# Reading a minibinder interface on a NAC transcription factor

A methionine stood out at this site: a flexible, greasy side chain on a loop, just ahead of a proline and a pair of acidic residues. Beside it, strands mixed hydrophobic and positively charged side chains. The target was a NAC transcription factor from Jatropha curcas, and the binder was a helical protein of 71 residues. All structures, and all judgments of whether binding rose, fell or held steady, were computed rather than measured.

Target sequence: MAGEVGYRFCPNDEELVNHFLKLKMLGHDDQVSRIPEIDVLTVEPWDIPSMMPNNSNDGVWYFFCRRNHNGQRLHRTTNVGFWKTIGKTLKIKDIATKQILVFYQNGANGRVRTNWIMHEYNPTFDFPVQSDYVLCKLRQMPEDNNL

Starting binder: MSGEELTEQIIYYIFKSKFTQEEYEEWKREAKKISGEEFKKFLRKVIKALKKQLTEEELEDFEAIIEDLED

A model of the two together, with the target as the first chain:
């Protein structure tokens, strides 16, 4: 029996960084297995939900990505578009920064903003780590095409 | 899609989820009279009016989207 419905996975920003991302970077993969790793260069946002190991969490999807050595996410450009950082970089206490990104899709008449939003959490703690990761929180903003 | 159509989609995200139909039609009429920096100020007023109805995350997202409208 799937006991899934009565308990939701809804960590806040501090929990995402101070627990899940930190443990992942320390090599404790077994303690954060609820959040999968996506190891793809050109994954489109609408394909990510189907890659999750369990059903969607009400339109919110969490995953780890490897970070390159200059601290940037490796997968900003996809086959059909790109992620653009918007707004200001936000601080999560003294332990991480959060960037907000919007997916833009290439079209015949230029770039088209979509309603796909990603929060990218970059750790700022300073200790030796086994693996260098960022945490991504993907969601699709509500559309008002038909109420 | 034109820049005005894209801007209207952002208004739709904000208004339709948080306002009555009458409020939405009034804001839509006001939005059509303004452009550029005035439109950005208008959207910020809408966000302030909705502040109690928005989660912290929604507020962060909407503020970032409004800033991205700069040319």
């Amino acid at each position: 029996m799937a006991g899934e419905v009565g308990y939701r996975f809804c960590p806040n920003d501090e929990e995402l960084v101070n627990h899940f991302l930190k443990l992942k970077m320390l090599g404790h993969d077994d303690q954060v297995s609820r959040i999968p790793e996506i190891d793809v260069l050109t994954v489109e946002p609408w394909d990510i939900p189907s890659m999750m190991p369990n059903n969607s969490n009400d339109g919110v999807w969490y995953f780890f990505c490897r970070r390159n050595h200059n601290g940037q996410r490796l997968h900003r450009t996809t086959n059909v578009g790109f992620w653009k950082t918007i707004g200001k970089t936000l601080k999560i206490k003294d332990i991480a920064t959060k960037q907000i990104l919007v997916f833009y899709q290439n079209g015949a008449n230029g770039r088209v903003r979509t309603n796909w939003i990603m929060h990218e959490y970059n750790p700022t703690f300073d200790f030796p780590v086994q693996s260098d990761y960022v945490l991504c929180k993907l969601r699709q903003m509500p559309e008002d095409n038909n109420l | 899609m034109s820049g005005e159509e894209l801007t209207e989609q952002i208004i739709y995200y904000i208004f339709k989820s948080k306002f009555t139909q009458e409020e939405y039609e009034e804001w839509k009429r006001e939005a059509k009279k303004i452009s550029g920096e005035e439109f950005k100020k208008f959207l910020r007023k809408v966000i302030k009016a909705l502040k109690k109805q928005l989660t912290e995350e929604e507020l962060e997202d909407f503020e970032a989207i409004i800033e991205d409208l700069e040319d």

The binder's fourth helix lay against the target's strands and reached that methionine, Met141, while its first helix touched Arg113 and the loop beyond Met141. Each variant was compared with the working design, the best one up to that point.

## Ile10Ala + Tyr12Gln + Ile65Val

The Ile10Ala + Tyr12Gln + Ile65Val change was predicted to hurt binding. Binder Tyr12 had rested on target Asp144 and binder Ile65 on target Ile117, while Ile10 had no steady partner. Smaller side chains may have loosened the fit, but the variant could not be placed reliably.

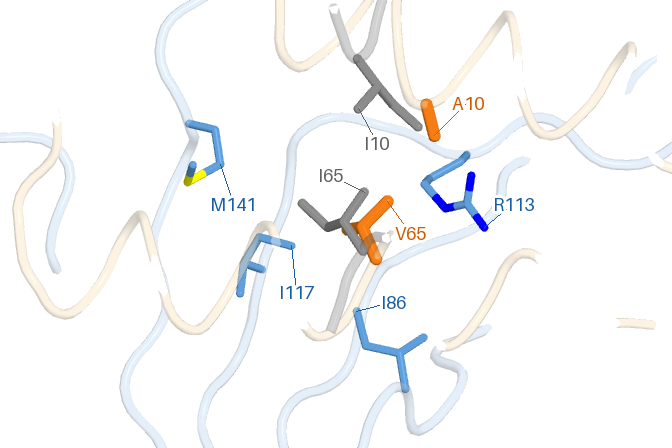
Ile65Val and Ile10Ala near target Ile86, Arg113, Ile117 and Met141, with old side chains gray, new ones orange and target residues blue. Throughout, dashed lines are the polar contacts of just the one model drawn; the text follows the consensus of the predictions, so the two can differ.

## Glu57Met + Glu60Leu + Glu67Asn

The predicted effect of Glu57Met + Glu60Leu + Glu67Asn was a large reduction in binding, with no dependable pose. Binder Glu57 had formed salt bridges with target Lys137 and Arg139 and a hydrogen bond with His119. Binder Glu60 had paired with target Lys98, while Glu67 had no steady contact. Neutral replacements could not supply those charge pairs, a plausible cause.

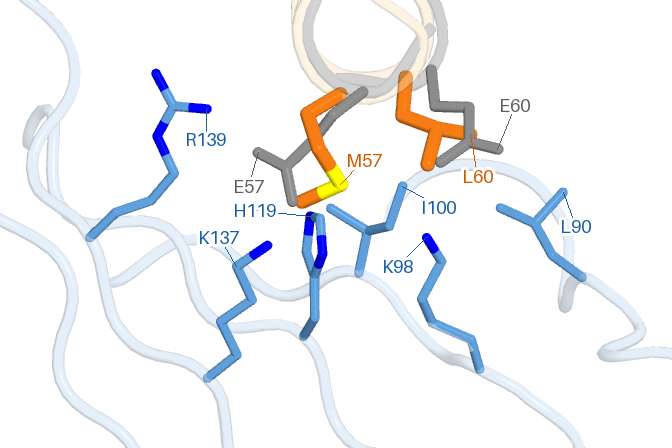
Glu57Met and Glu60Leu, laid onto the earlier pose, near target Lys98, His119, Lys137 and Arg139.

## Leu6Ile + Glu57Lys + Glu67Gln

For Leu6Ile + Glu57Lys + Glu67Gln, the computed call was worse. Binder Leu6 had leaned on target Arg113, and the new Lys57 put a positive charge where glutamate had met target Lys137 and Arg139. Repulsion was a reasonable suspect, though the pose was uncertain and no replacement was tested alone.

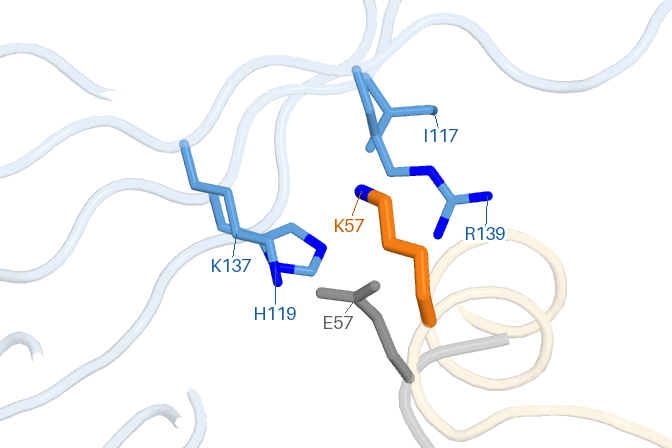
Glu57Lys, laid onto the earlier pose, near target His119, Lys137 and Arg139.

## Lys16Asn + Glu60Lys + Phe62Met

Lys16Asn + Glu60Lys + Phe62Met was judged strongly destabilizing for predicted binding. No trustworthy pose emerged. The variant reversed the charge facing target Lys98 and removed the ring lying on target Met141, and either could have mattered. Binder Lys16 had made no lasting contact.

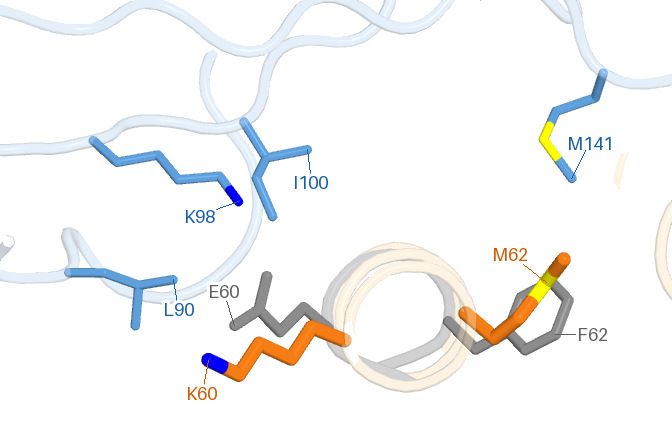
Glu60Lys and Phe62Met near target Leu90, Lys98, Ile100 and Met141.

## Leu6Met + Glu8Arg + Glu37Lys

Leu6Met + Glu8Arg + Glu37Lys appeared beneficial to modelled binding and became the working design. Binder Leu6 had touched target Arg113, whereas Met6 settled on Thr114. Binder Ile10 now reached target Asn115 and Met141, and binder Gln9 formed a backbone hydrogen bond with target Asp144.

Positions 8 and 37 had no steady target contact before or after. The first helix seemed better seated, but no single replacement could take the credit.

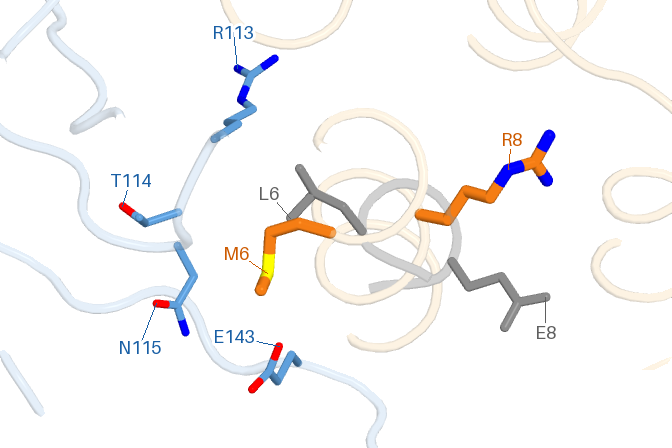
Leu6Met and Glu8Arg, with the old binder laid onto the new pose, near target Arg113, Thr114, Asn115 and Glu143.

## Ile10Gln

Set against the working design, Ile10Gln was about equal in predicted binding and was not kept. Glutamine held the contact with target Met141 but lost Asn115. New packing elsewhere, including binder Ile65 on Met141, may have compensated.

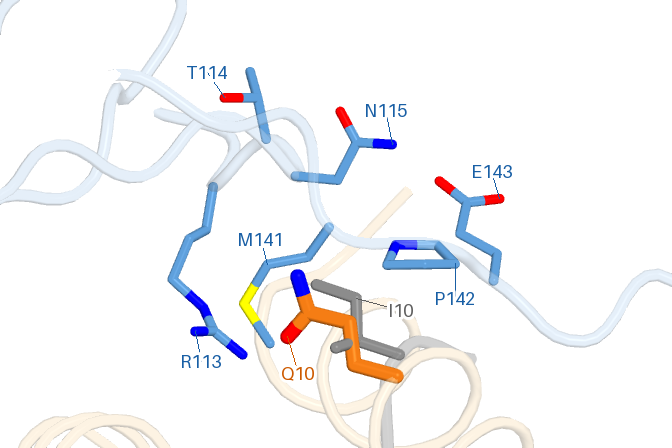
Ile10Gln near target Thr114, Asn115 and Met141.

## Glu60Lys

The Glu60Lys change was expected to hurt binding. Lysine still lay against target Leu90 and escaped the like charge of target Asp13, but gave up the salt bridge to Lys98. Binder Glu57 took over that partner, while binder Ala64 lost target Ile100. In this pose, an acid seemed to suit position 60 better than a base.

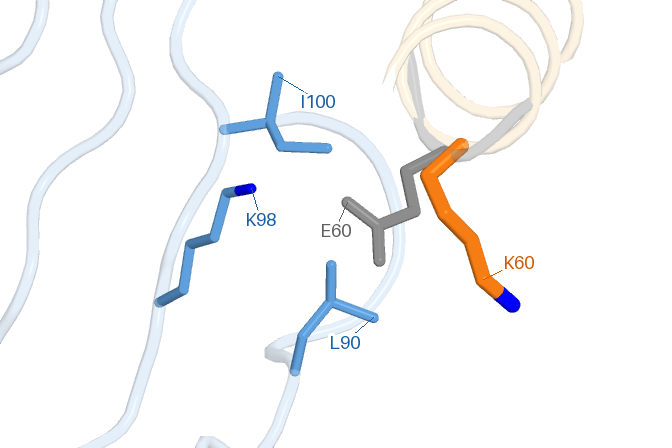
Glu60Lys near target Leu90, Lys98 and Ile100.

## Ile10Val + Glu57Pro + Glu60Ala

The effect of Ile10Val + Glu57Pro + Glu60Ala on computed binding was a steep reduction, and the pose was unresolved. The acids facing target Lys98, Lys137 and Arg139 were gone, and valine shortened the side chain touching target Asn115 and Met141. Proline, which lacks a backbone amide hydrogen, may also have disturbed the fourth helix.

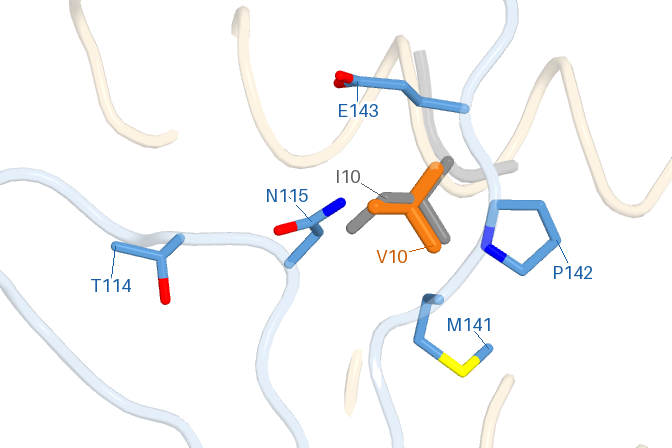
Ile10Val, laid onto the earlier pose, near target Thr114, Asn115 and Met141.

## Thr7Ala

Thr7Ala drew a call of no real difference in predicted binding and was set aside. Binder Thr7 had only grazed target Arg113, and alanine had no steady partner, so there was apparently little to lose.

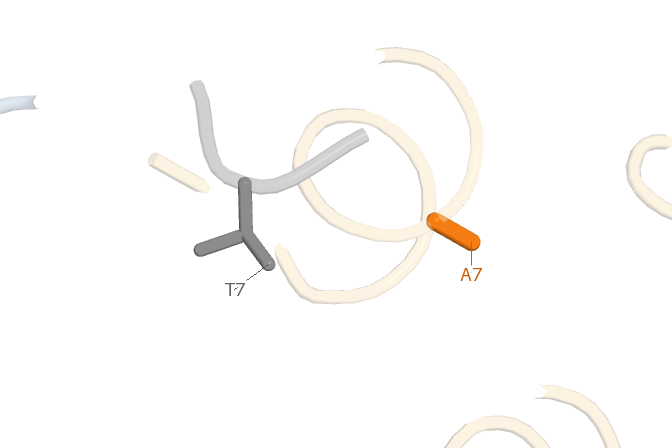
Thr7Ala, with the old binder laid onto the new pose and no target residue close enough to draw.

## Ala64Arg

The verdict on Ala64Arg was that it greatly destabilized modelled binding. Binder Ala64 had nestled against target Ile86 and Ile100. A long, charged side chain probably could not fit this close hydrophobic contact, although the variant gave no reliable pose to confirm it.

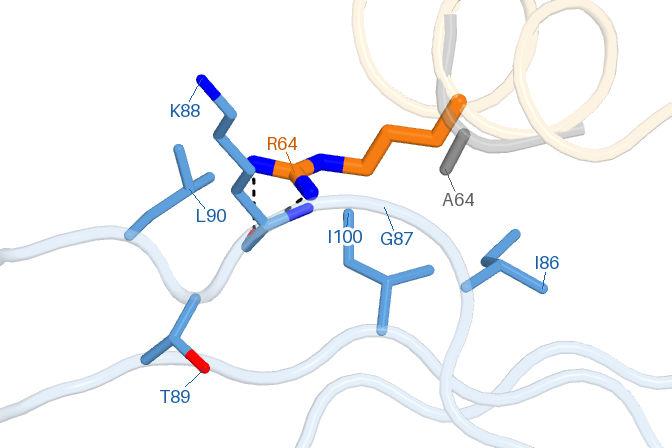
Ala64Arg near target Ile86, Gly87, Leu90 and Ile100.

## Phe62Arg

Phe62Arg appeared highly beneficial to predicted binding and was carried into the working design. Phenylalanine had only brushed target Met141, whereas arginine lay against it and formed a salt bridge with target Glu143. Arginine likely suited this spot because its hydrocarbon stem could cover the methionine while its charged tip reached the acid.

The binder also shifted. Its Met6 moved from target Thr114 to Val112, and its Ile14 gained target Asn115 and Met141. Binder Ile10 left Met141, and Gln9 lost its backbone hydrogen bond.

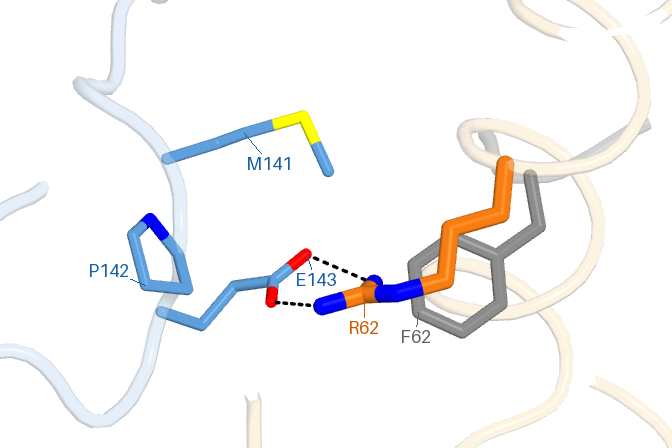
Phe62Arg near target Met141, Pro142 and Glu143.

## Thr7Trp

Against the new working design, Thr7Trp was far inferior in computed binding. Where threonine had scarcely reached target Arg113, tryptophan pressed on Val102, Arg113 and Ile117. The pose moved, however, and binder Met6 and Ile14 lost their partners. The bulky ring seemed to win its own contacts at the expense of the helix's seating.

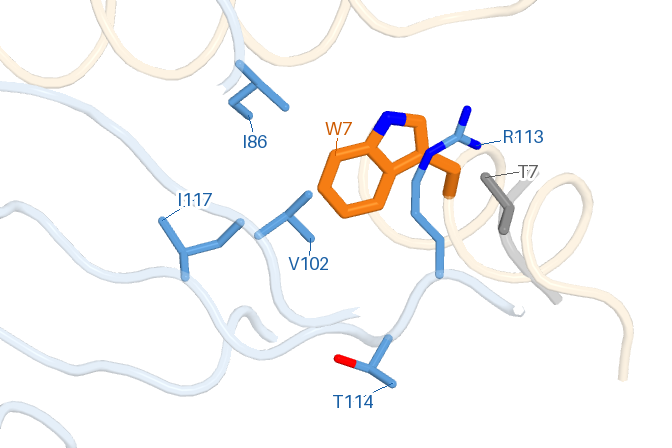
Thr7Trp, with the old binder laid onto the new pose, near target Val102, Arg113 and Ile117.

## Tyr12Phe

The Tyr12Phe change was predicted to weaken binding. Neither ring touched the target steadily in this pose, so the contacts did not explain the cost of removing the hydroxyl.

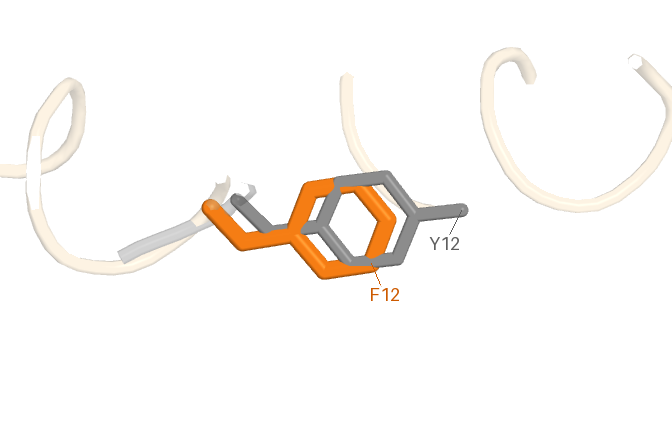
Tyr12Phe, with no target residue close enough to draw.

## Ile10Gln, with Arg62 present

The effect of Ile10Gln on predicted binding was this time a large reduction. Binder Ile10 had been resting on target Thr114 and Asn115, but glutamine lay on Arg113 instead. Binder Ile14 lost target Asn115, and binder Glu57 lost its salt bridge to target Lys98.

The same replacement had been neutral before Phe62Arg, which suggested that the shifted pose relied more on isoleucine here.

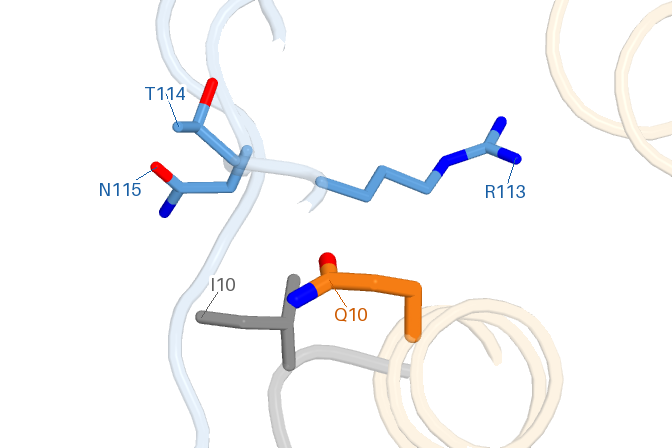
Ile10Gln near target Arg113, Thr114 and Asn115.

## Glu58Ala + Arg62Lys + Asp68Ile

For Glu58Ala + Arg62Lys + Asp68Ile, the modelled call was far worse, without a credible pose. Binder Asp68 had made salt bridges with target Lys84 and Arg113 and a hydrogen bond with Tyr104, none of which isoleucine could provide. Lysine kept the charge at binder position 62, and alanine removed an acid beside target Glu143. Losing Asp68 was therefore the likeliest cause, though it was not isolated.

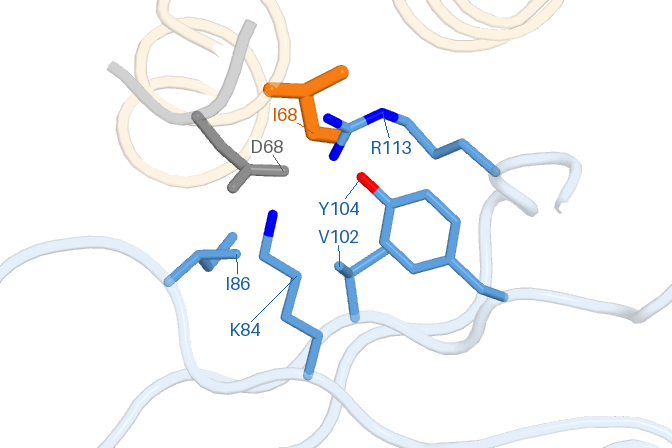
Asp68Ile, laid onto the earlier pose, near target Lys84, Ile86, Tyr104 and Arg113.

## Thr7Ala + Ile10Gln + Tyr24Phe

Thr7Ala + Ile10Gln + Tyr24Phe was rated strongly destabilizing for predicted binding. Binder Gln10 again abandoned target Thr114 and Asn115 for Arg113, now hydrogen bonding to its backbone, and binder Ile14 again lost Asn115. Binder Ala7 and Phe24 had no steady partners. Ile10Gln alone had done similar harm on this design and could account for the result.

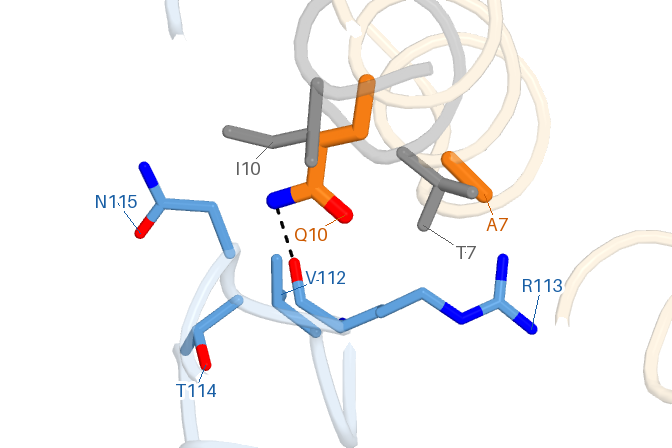
Ile10Gln and Thr7Ala near target Val112, Arg113, Thr114 and Asn115.

## Gly3Asn + Asp61Leu + Glu67Asp

Gly3Asn + Asp61Leu + Glu67Asp appeared detrimental to computed binding. Binder Gly3 had skimmed target Asn109 and Val112, whereas Asn3 hydrogen bonded to the backbone of target Arg111 and Arg113. Binder Leu61 traded aspartate's hydrogen bond with target His119 for packing on Ile100 and Ile117, and position 67 still had no steady contact.

The pose shifted, separating binder Met6 from target Val112 and binder Ile14 from target Asn115. The new contacts apparently did not repay these losses.

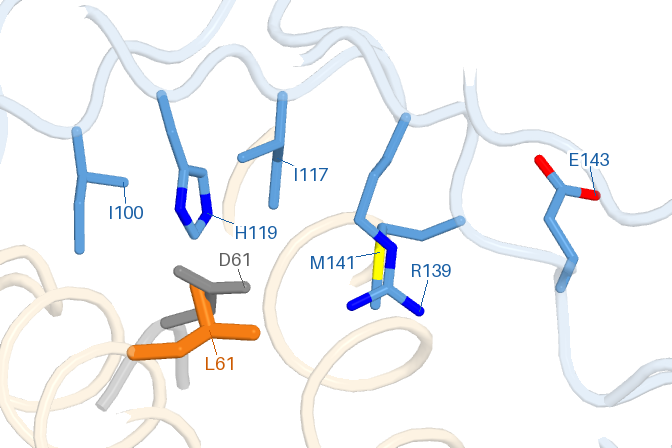
Asp61Leu near target Ile100, Ile117, His119 and Arg139.

## Gly3Asn + Ala49Glu + Asp61Leu

Compared with the working design, Gly3Asn + Ala49Glu + Asp61Leu was inferior in predicted binding. Binder Asn3 and Leu61 made the same contacts as in the previous variant, and position 49 had no steady partner. The pose again moved, taking binder Ile14 off target Asn115 and Met141. The repetition implicated the shared replacements but could not separate them.

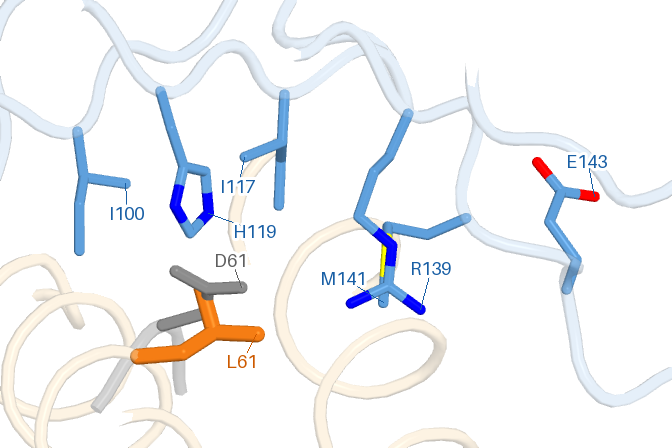
Asp61Leu near target Ile100, Ile117, His119 and Met141.

## Ser17Asn + Glu58Gln + Ala64Gly

The Ser17Asn + Glu58Gln + Ala64Gly change was predicted to hurt binding severely and left the pose in doubt. Binder Ser17 had lightly touched target Pro142 and Asp144, and binder Glu58 had lain against target Glu143. Glycine removed the methyl group resting on target Ile86 and may have loosened the helix, but its share of the loss was unknown.

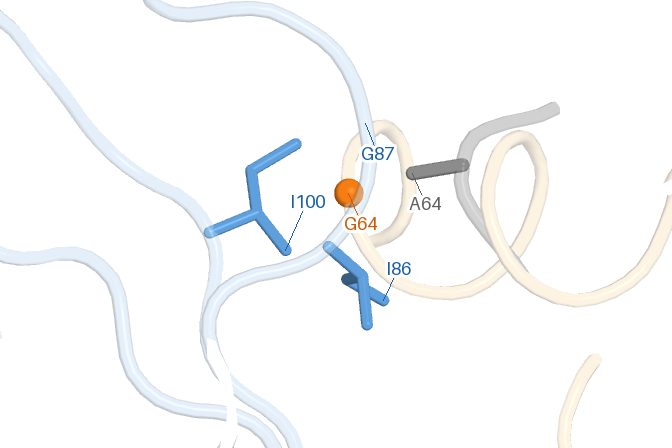
Ala64Gly, laid onto the earlier pose, near target Ile86, Gly87 and Ile100.

## What the target wanted from a binder

The best design overall carried Leu6Met + Glu8Arg + Glu37Lys + Phe62Arg. Its predicted binding was far better than the starting design's, and its interface was modelled with confidence.

Final binder: MSGEEMTRQIIYYIFKSKFTQEEYEEWKREAKKISGKEFKKFLRKVIKALKKQLTEEELEDREAIIEDLED

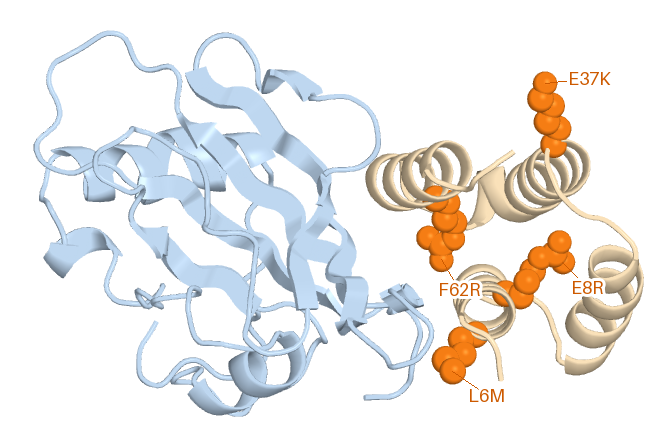
The final complex, with the target pale blue, the binder pale orange and side chains that differ from the start shown as orange spheres.

On the binder's fourth helix, the predictions most clearly favored arginine at position 62, against target Met141 and Glu143. They also favored a small side chain, alanine, at 64 against target Ile86, and an acid over lysine at 60, although Glu60 had no steady contact in the final pose.

Combined replacements gave less direct support for the other acids. Binder Glu57 met target Lys98, His119, Lys137 and Arg139, binder Asp61 met target His119, and binder Asp68 met target Lys84, Tyr104 and Arg113.

On the first helix, the favored arrangement was hydrophobic: binder Met6 on target Val112, Ile10 on Thr114 and Asn115, and Ile14 on Asn115 and Met141. Tyrosine was preferred to phenylalanine at binder position 12, for unclear reasons.

The predictions argued against stripping the acids that faced the target's basic residues, adding bulk at binder position 7 or 64, and placing glutamine at 10 once Arg62 was present. New contacts were a poor bargain when they displaced the first helix from this arrangement.